Student: The target is the pre-rRNA-processing protein TSR2 from Blastocystis.

Target sequence: MSQSPQGFEALVLAVRLVMAKWATLTHAVENDWAGGDSLMMKRLMENDLLMNIQERWNASGKNAEMYKEEISEFLLGEMSDTFNCELEDGSDQEIAEIILHFYKACREGDMSVVNNFIQKNQNLIEGVNKYLEATRNYRQYDGEDDGEMNMDDYEEVEMEEEKPKNQPDEDGWIIV

Starting minibinder: SPRSRRPRVRVRTERTPDGREIILLRLDVPAEPEDVESIIRFMRRHYRNPEIRVRPVDGGVEILIDIDPKSEVAQ

Predicted starting complex, target first:
């Protein structure tokens, strides 16, 4: 079985792109559901996932096998434990299935699936690289600017008035 | 530092028959109005013209976000 270093590097990039495209995780990070440092918490979760994949990639026989449930249960647990988020949108299953598909294809020497995915998502690679640089652990960890959520300043000035005092509809929904 | 008092969020998505995606968030008590307002601001910042609806439910608050509502095509 061909297990080239370039094959693994491509697999890693594809997994990082899958995580970057995961809408629910993006919402969790941008709304800071981890209660501080949510971007760093995403990086730690992603590193743990990739370490598990690397261990299987470096193994042989039964130890090289990866199962969808291992991935989906990891994602479900991390979202619940780290981001206080219960996934009921099926995204843990969808992401796990994609990662497993990439792993199996690369393990069998078929890099076309991963390479096509990377090509389709080339526009996200610069963002992934910036994210990796922003979350490097040796300088960013000083943490002297905690307690500042820089996102909050953009729309706060408007102080959106609740101009529409809409009544609840028959199902209780109020348009805001 | 992380805050231990954040409400738990449950996330669902639904698709309309015409293929639009709707995001449903449920914030369990003790969700504060500020938690809801923070989410609304993020969604308005990140999506072009979201339609956002809020309702109280047993044990919390639900937020529905229609990220591409049909009202844009009423011509």
């Amino acid at each position: 079985m061909s297990q080239s270093p370039q094959g693994f590097e491509a697999l890693v990039l594809a997994v990082r792109l899958v995580m970057a495209k995961w809408a629910t995780l993006t919402h969790a990070v941008e709304n800071d559901w981890a209660g501080g440092d949510s971007l760093m918490m995403k990086r730690l979760m992603e590193n743990d996932l990739l370490m598990n994949i690397q261990e299987r990639w470096n193994a042989s026989g039964k130890n090289a096998e990866m199962y969808k449930e291992e991935i989906s249960e990891f994602l479900l647990g991390e979202m619940s434990d780290t981001f206080n988020c219960e996934l009921e949108d099926g995204s843990d299953q969808e992401i796990a299935e994609i990662i497993l598909h990439f792993y199996k294809a690369c393990r069998e020497g078929d890099m076309s699936v991963v390479n096509n995915f990377i090509q389709k998502n080339q526009n996200l690679i610069e963002g992934v690289n910036k994210y990796l640089e922003a979350t490097r652990n040796y300088r960013q960890y000083d943490g002297e600017d905690d307690g500042e959520m820089n996102m909050d300043d953009y729309e706060e000035v408007e102080m959106e008035e609740e101009k529409p005092k809409n009544q609840p509809d028959e199902d209780g929904w109020i348009i805001v | 530092s992380p805050r231990s008092r954040r409400p738990r969020v449950r996330v669902r998505t639904e698709r309309t028959p015409d293929g639009r995606e709707i995001i449903l968030l449920r914030l369990d008590v003790p969700a504060e109005p500020e938690d809801v307002e923070s989410i609304i601001r993020f969604m308005r910042r990140h999506y072009r013209n979201p339609e956002i609806r809020v309702r109280p439910v047993d044990g919390g608050v639900e937020i529905l976000i229609d990220i591409d509502p049909k009202s844009e095509v009423a011509q």

Tutor: Every structure and every change in binding described here is predicted, not measured.

Student: What does E62I do, in the binder's fourth strand?

Tutor: It is predicted to bind worse. E62 rests against the target's W173, and with isoleucine the complex cannot be modelled reliably, so the cause is unclear. A greasier side chain beside a tryptophan is no automatic gain. The starting sequence remains the working design, on which swaps are made and judged.

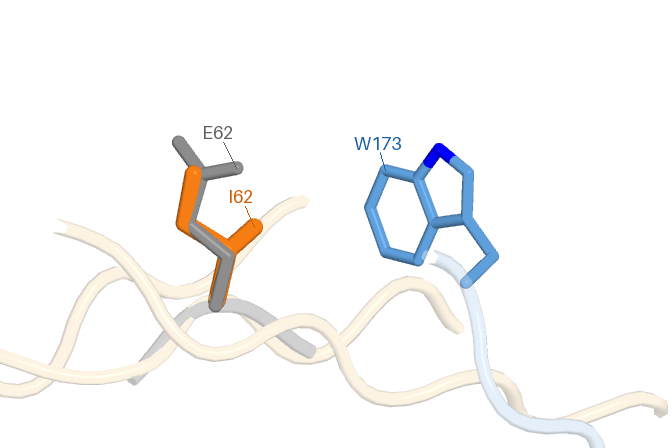
E62I beside the target's W173, with the old side chain gray, the new one orange and target residues blue. Each close-up shows one of several predicted models, with close polar atoms joined by dashes; only those that persist from model to model count as bonds in the text.

Student: And R12A, in the first strand?

Tutor: Predicted binding is about the same, so R12 stays. Alanine still meets the target's E88, suggesting that this contact needs little of arginine's length or charge. Elsewhere, the binder's L24 leaves the target's W173.

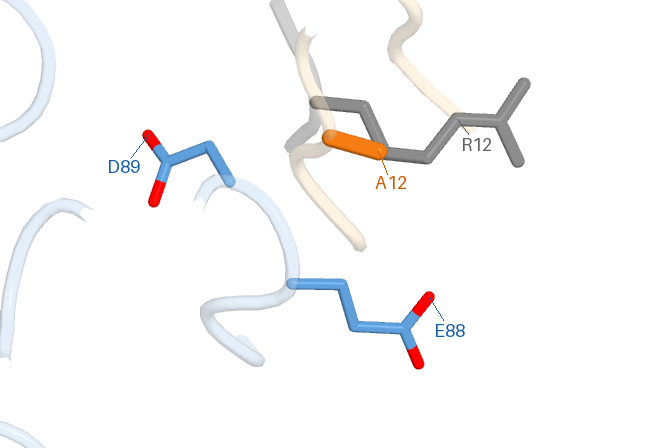
R12A with the target's E88 and D89.

Student: What about S38R/H46R, in the first helix?

Tutor: This pair is expected to help, and it becomes the working design. S38 only grazes the target's N31, whereas the longer arginine lies against it. Position 46 trades a faint contact with the target's E30 for one with T26. The binder's R6 also gains hydrogen bonds to the target backbone at D81 and T82. Extra reach at 38 may matter, but neither swap can be credited alone.

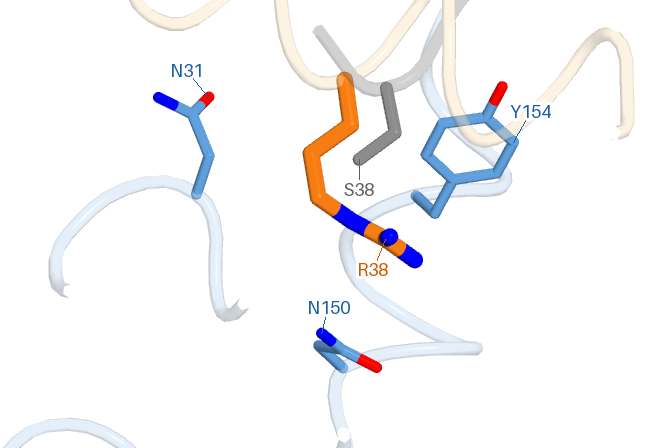
S38R with the target's N31, N150 and Y154.

Student: How does F42W fare, in the same helix?

Tutor: It is predicted to bind worse, so F42 stays. Phenylalanine lies against the target's H27, E30 and N31. Tryptophan loses N31, as does the binder's I39, so the larger ring may fit this polar patch poorly.

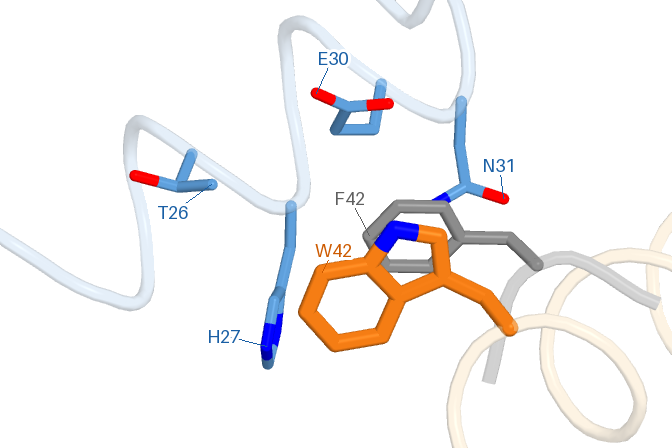
F42W with the target's T26, H27, E30 and N31.

Student: What comes of L25S/E37Y?

Tutor: Together they are expected to hurt, and neither is kept. L25, in the second strand, sits against the target's W33, while serine only brushes W33 and H27. Helix position 37 has no lasting target contact before or after. Lost hydrophobic cover on W33 is a plausible cause, though the swaps are not separated.

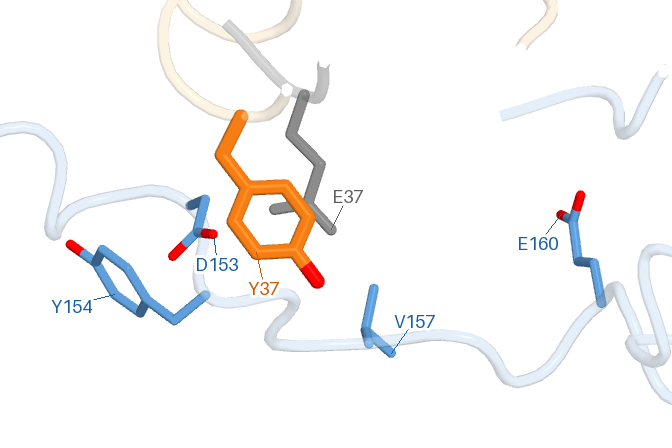
E37Y with the target's D153, Y154, V157 and E160.

Student: And R10N, in the first strand?

Tutor: That design is predicted to bind far worse and is set aside. R10 lies along the target's E86 and E88. Asparagine may be too short to do likewise, but there is no trustworthy model of its contacts.

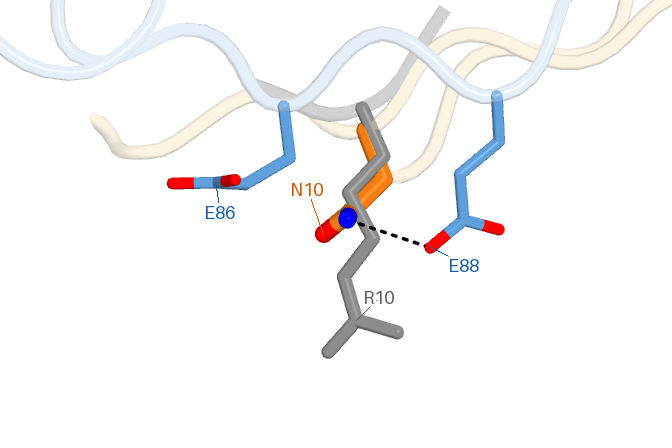
R10N with the target's E86 and E88.

Student: What does R53F do, in the third strand?

Tutor: It is expected to hurt badly, so R53 stays. Arginine contacts W173 and I175 in the target's tail; phenylalanine keeps both and adds I174. Those local contacts do not explain the result. Farther off, the binder's R6 loses contacts with the target's D81 and N84, and L25 parts from the target's W33, perhaps reflecting a shift of the whole binder.

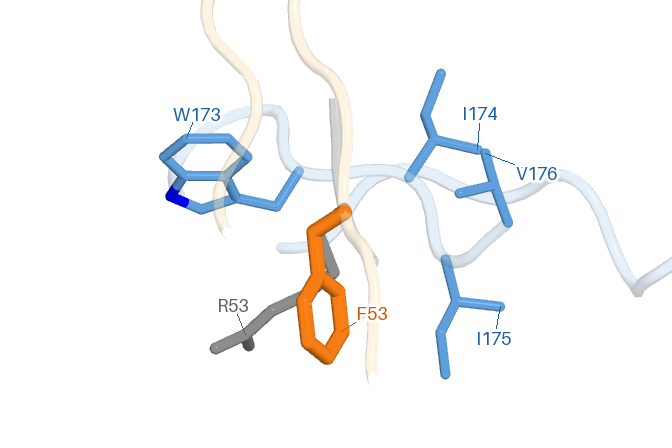
R53F with the target's W173, I174, I175 and V176.

Student: How about Y47R, in the loop after the helix?

Tutor: Much worse binding is predicted, and Y47 is retained. Tyrosine hydrogen-bonds to the target's H27, while the arginine design has no dependable placement on the target. A flat ring may suit that histidine better than a flexible, charged chain.

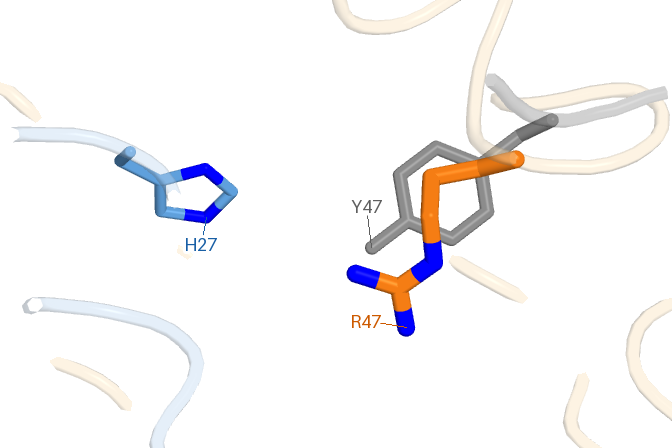
Y47R with the target's H27.

Student: What happens with E34M/R44S, both in the helix?

Tutor: The pair is predicted to bind worse and is dropped. Position 34 makes no stable target contact either way. R44 hydrogen-bonds to the backbone of the target's V176, a link the short serine loses. The binder's V11 also loses its backbone bond to the target's D89, while other contacts form, so no single cause stands out.

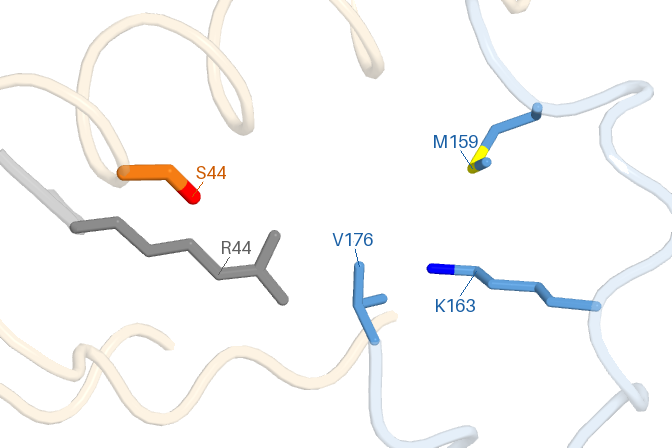
R44S with the target's M159, K163 and V176.

Student: And R6P, in the loop before the first strand?

Tutor: This is expected to help greatly, and it joins the working design. Arginine touches the target's A34 and N84 and hydrogen-bonds with D81, T82 and N84. Proline instead settles against the target's W33 and G35, while the binder's R8 gains hydrogen bonds to the target's N84 and S80 backbone. Proline rings often sit well on tryptophan, and a stiffer loop may also help position R8.

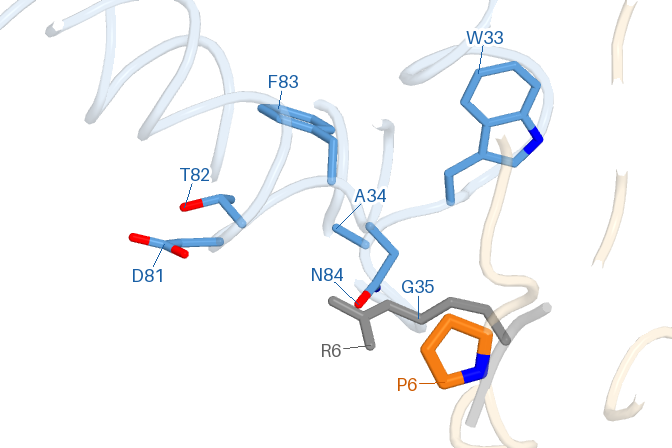
R6P with the target's W33, A34, G35 and D81 through N84.

Student: What about V11D/F42L?

Tutor: It is predicted to bind far worse, so neither swap is kept. V11, in the first strand, nestles among the target's T24, W33 and D89, and its backbone pairs with E86, E88 and D89. Aspartate hydrogen-bonds to T24 but loses W33 and the D89 backbone bond, and puts its negative charge near D89. Leucine at 42 keeps only the target's N31. Charge repulsion probably contributes, though either swap could be costly.

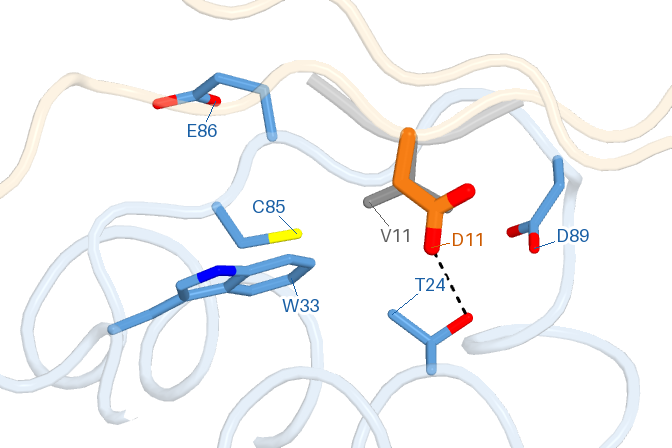
V11D with the target's T24, W33, C85, E86 and D89.

Student: And V11I/R46K?

Tutor: These are expected to hurt a great deal and are left out. Isoleucine keeps the target's T24 and W33 and reaches C85, but loses backbone pairing with E88 and D89. Position 46 moves from the target's T26 to E30. Even a little extra bulk at 11 may pry the strand away, although the lysine's share is unknown.

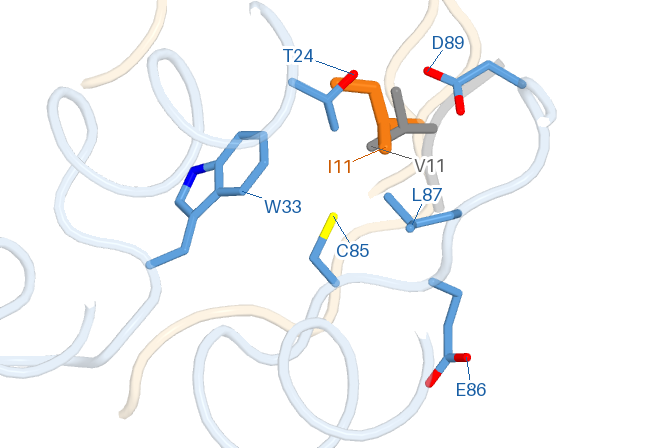
V11I with the target's T24, W33, C85, E86, L87 and D89.

Student: What does F42N do?

Tutor: It is predicted to bind far better and enters the working design. Where phenylalanine simply leans on the target's H27, E30 and N31, asparagine hydrogen-bonds to N31 and the E30 backbone. The binder's R46 gains a salt bridge to the target's E30, and Y47 now rests on the target's H27 instead of hydrogen-bonding to it. A small amide seems to satisfy this polar patch while leaving E30 open to the arginine.

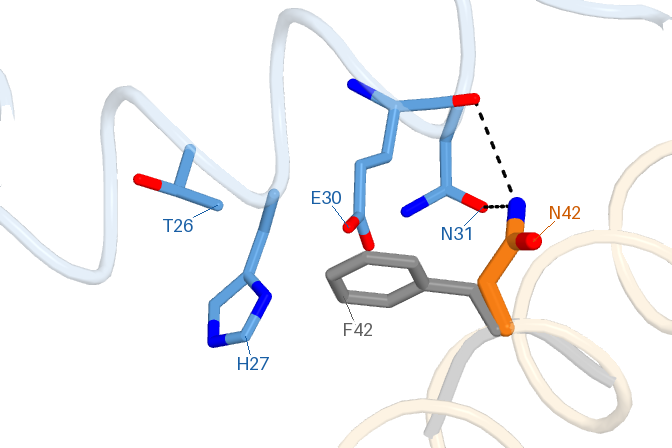
F42N with the target's T26, H27, E30 and N31.

Student: How does V11H fare?

Tutor: Worse binding is predicted, so valine stays. Histidine adds hydrogen bonds to the target's T24 and H27 and keeps W33, yet gives up both the packing and the backbone bond with D89. Aspartate and isoleucine lose that bond too, suggesting that valine's compact, nonpolar shape lets the strand pair fully.

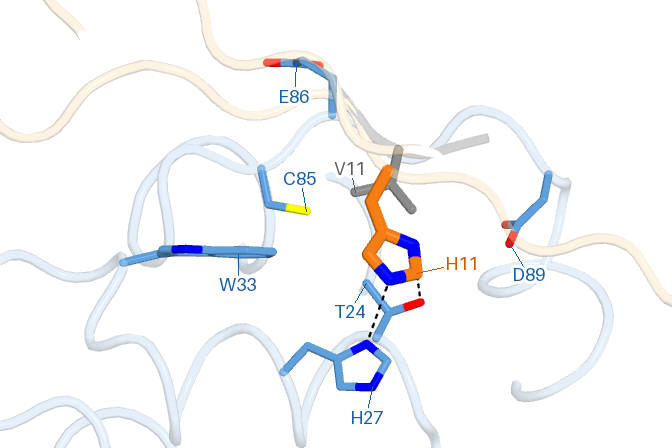
V11H with the target's T24, H27, W33, C85, E86 and D89.

Student: What about R8K/R10E?

Tutor: Predicted binding is essentially unchanged, and both arginines stay. R8 has a hydrogen bond to the target's S80 and a salt bridge to E86, whereas lysine only skims N84 and E86. Glutamate at 10 still lies along the target's E86 and E88, but like charges replace the salt bridge to E88. The contacts do not explain this tolerance. Set beside R10N, it suggests that length matters more than charge at 10.

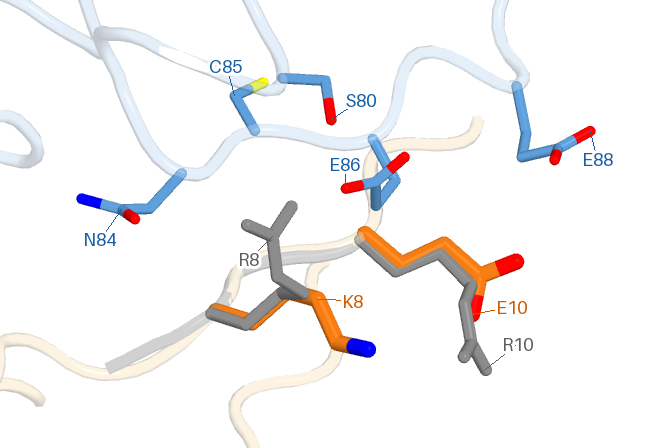
R8K/R10E with the target's S80, N84, C85, E86 and E88.

Student: And R46A?

Tutor: It is expected to hurt, so R46 is retained. The salt bridge to the target's E30 disappears, leaving alanine in glancing contact with H27. The binder's I39 also loses its backbone hydrogen bond to the target's N31. This lone swap supports the value of a long, positive side chain here.

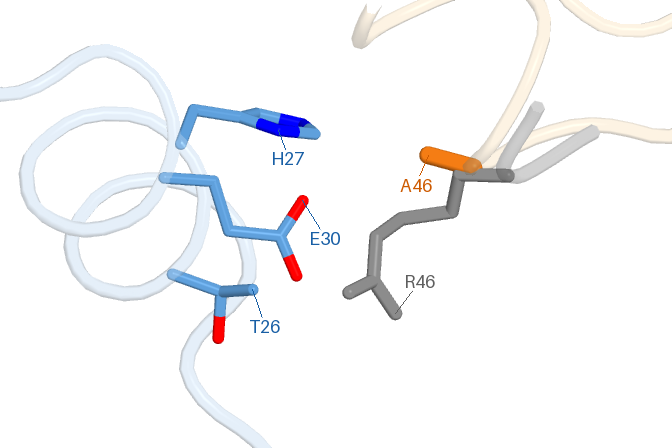
R46A with the target's T26, H27 and E30.

Student: What comes of R44I/L64F?

Tutor: The design is predicted to bind about as well, and is not adopted. Isoleucine loses the hydrogen bond to the target's V176 backbone, while phenylalanine, in the fourth strand, meets the target's W173 as leucine does. The R44 bond may be dispensable, unless the ring at 64 offsets its loss.

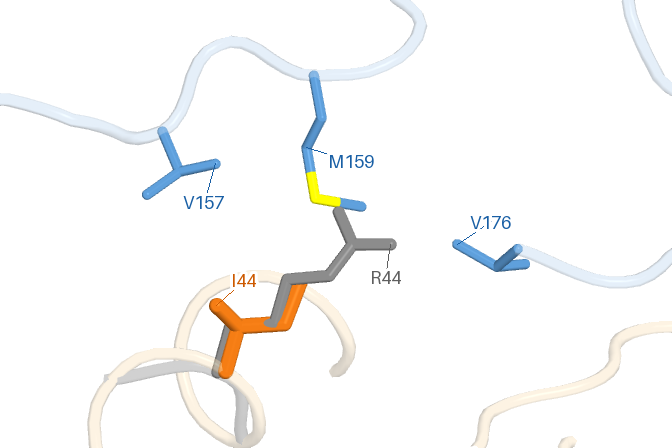
R44I with the target's V157, M159 and V176.

Student: Which design is best overall?

Tutor: The one carrying R6P/S38R/F42N/H46R, which is predicted to bind far better than the start, with a confidently modelled interface.

Its sequence: SPRSRPPRVRVRTERTPDGREIILLRLDVPAEPEDVERIIRNMRRRYRNPEIRVRPVDGGVEILIDIDPKSEVAQ

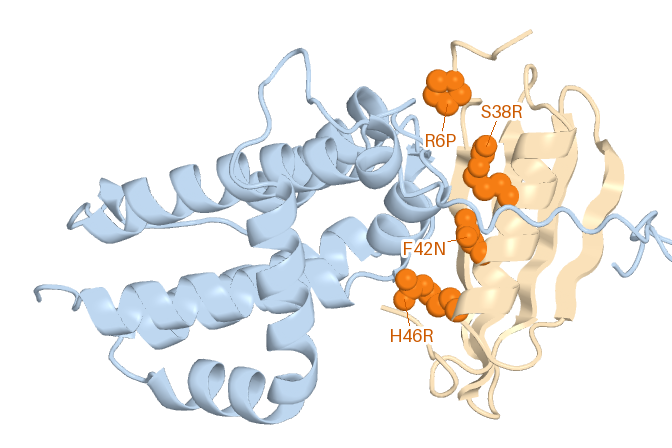
The whole final complex, with the target pale blue, the binder pale orange and side chains that differ from the start as orange spheres.

Student: So what does this target want from a binder?

Tutor: The predictions favor a first strand whose V9 and V11 pair, backbone to backbone, with the target's N84 to D89 stretch. They favor nonpolar cover on the target's W33, supplied by those valines, P6 and L25. Position 10 seems to need a long side chain, while 12 tolerates a small one.

Facing the target's H27, E30 and N31, they favor asparagine at 42, arginine at 46 and tyrosine at 47. Arginine at 38 also fits, though its own contribution is unknown. The target's tail, W173 to V176, is held by backbone pairing with the binder's I52 and V54, with R53, R55, E62 and L64 gathered around the tryptophan.

They argue against bulk or negative charge at 11, a large ring at 42, phenylalanine at 53, isoleucine at 62, arginine at 47 and probably serine at 25. Several designs gain a local contact yet are predicted to bind worse, so check each swap for what it disturbs elsewhere, especially the backbone pairing.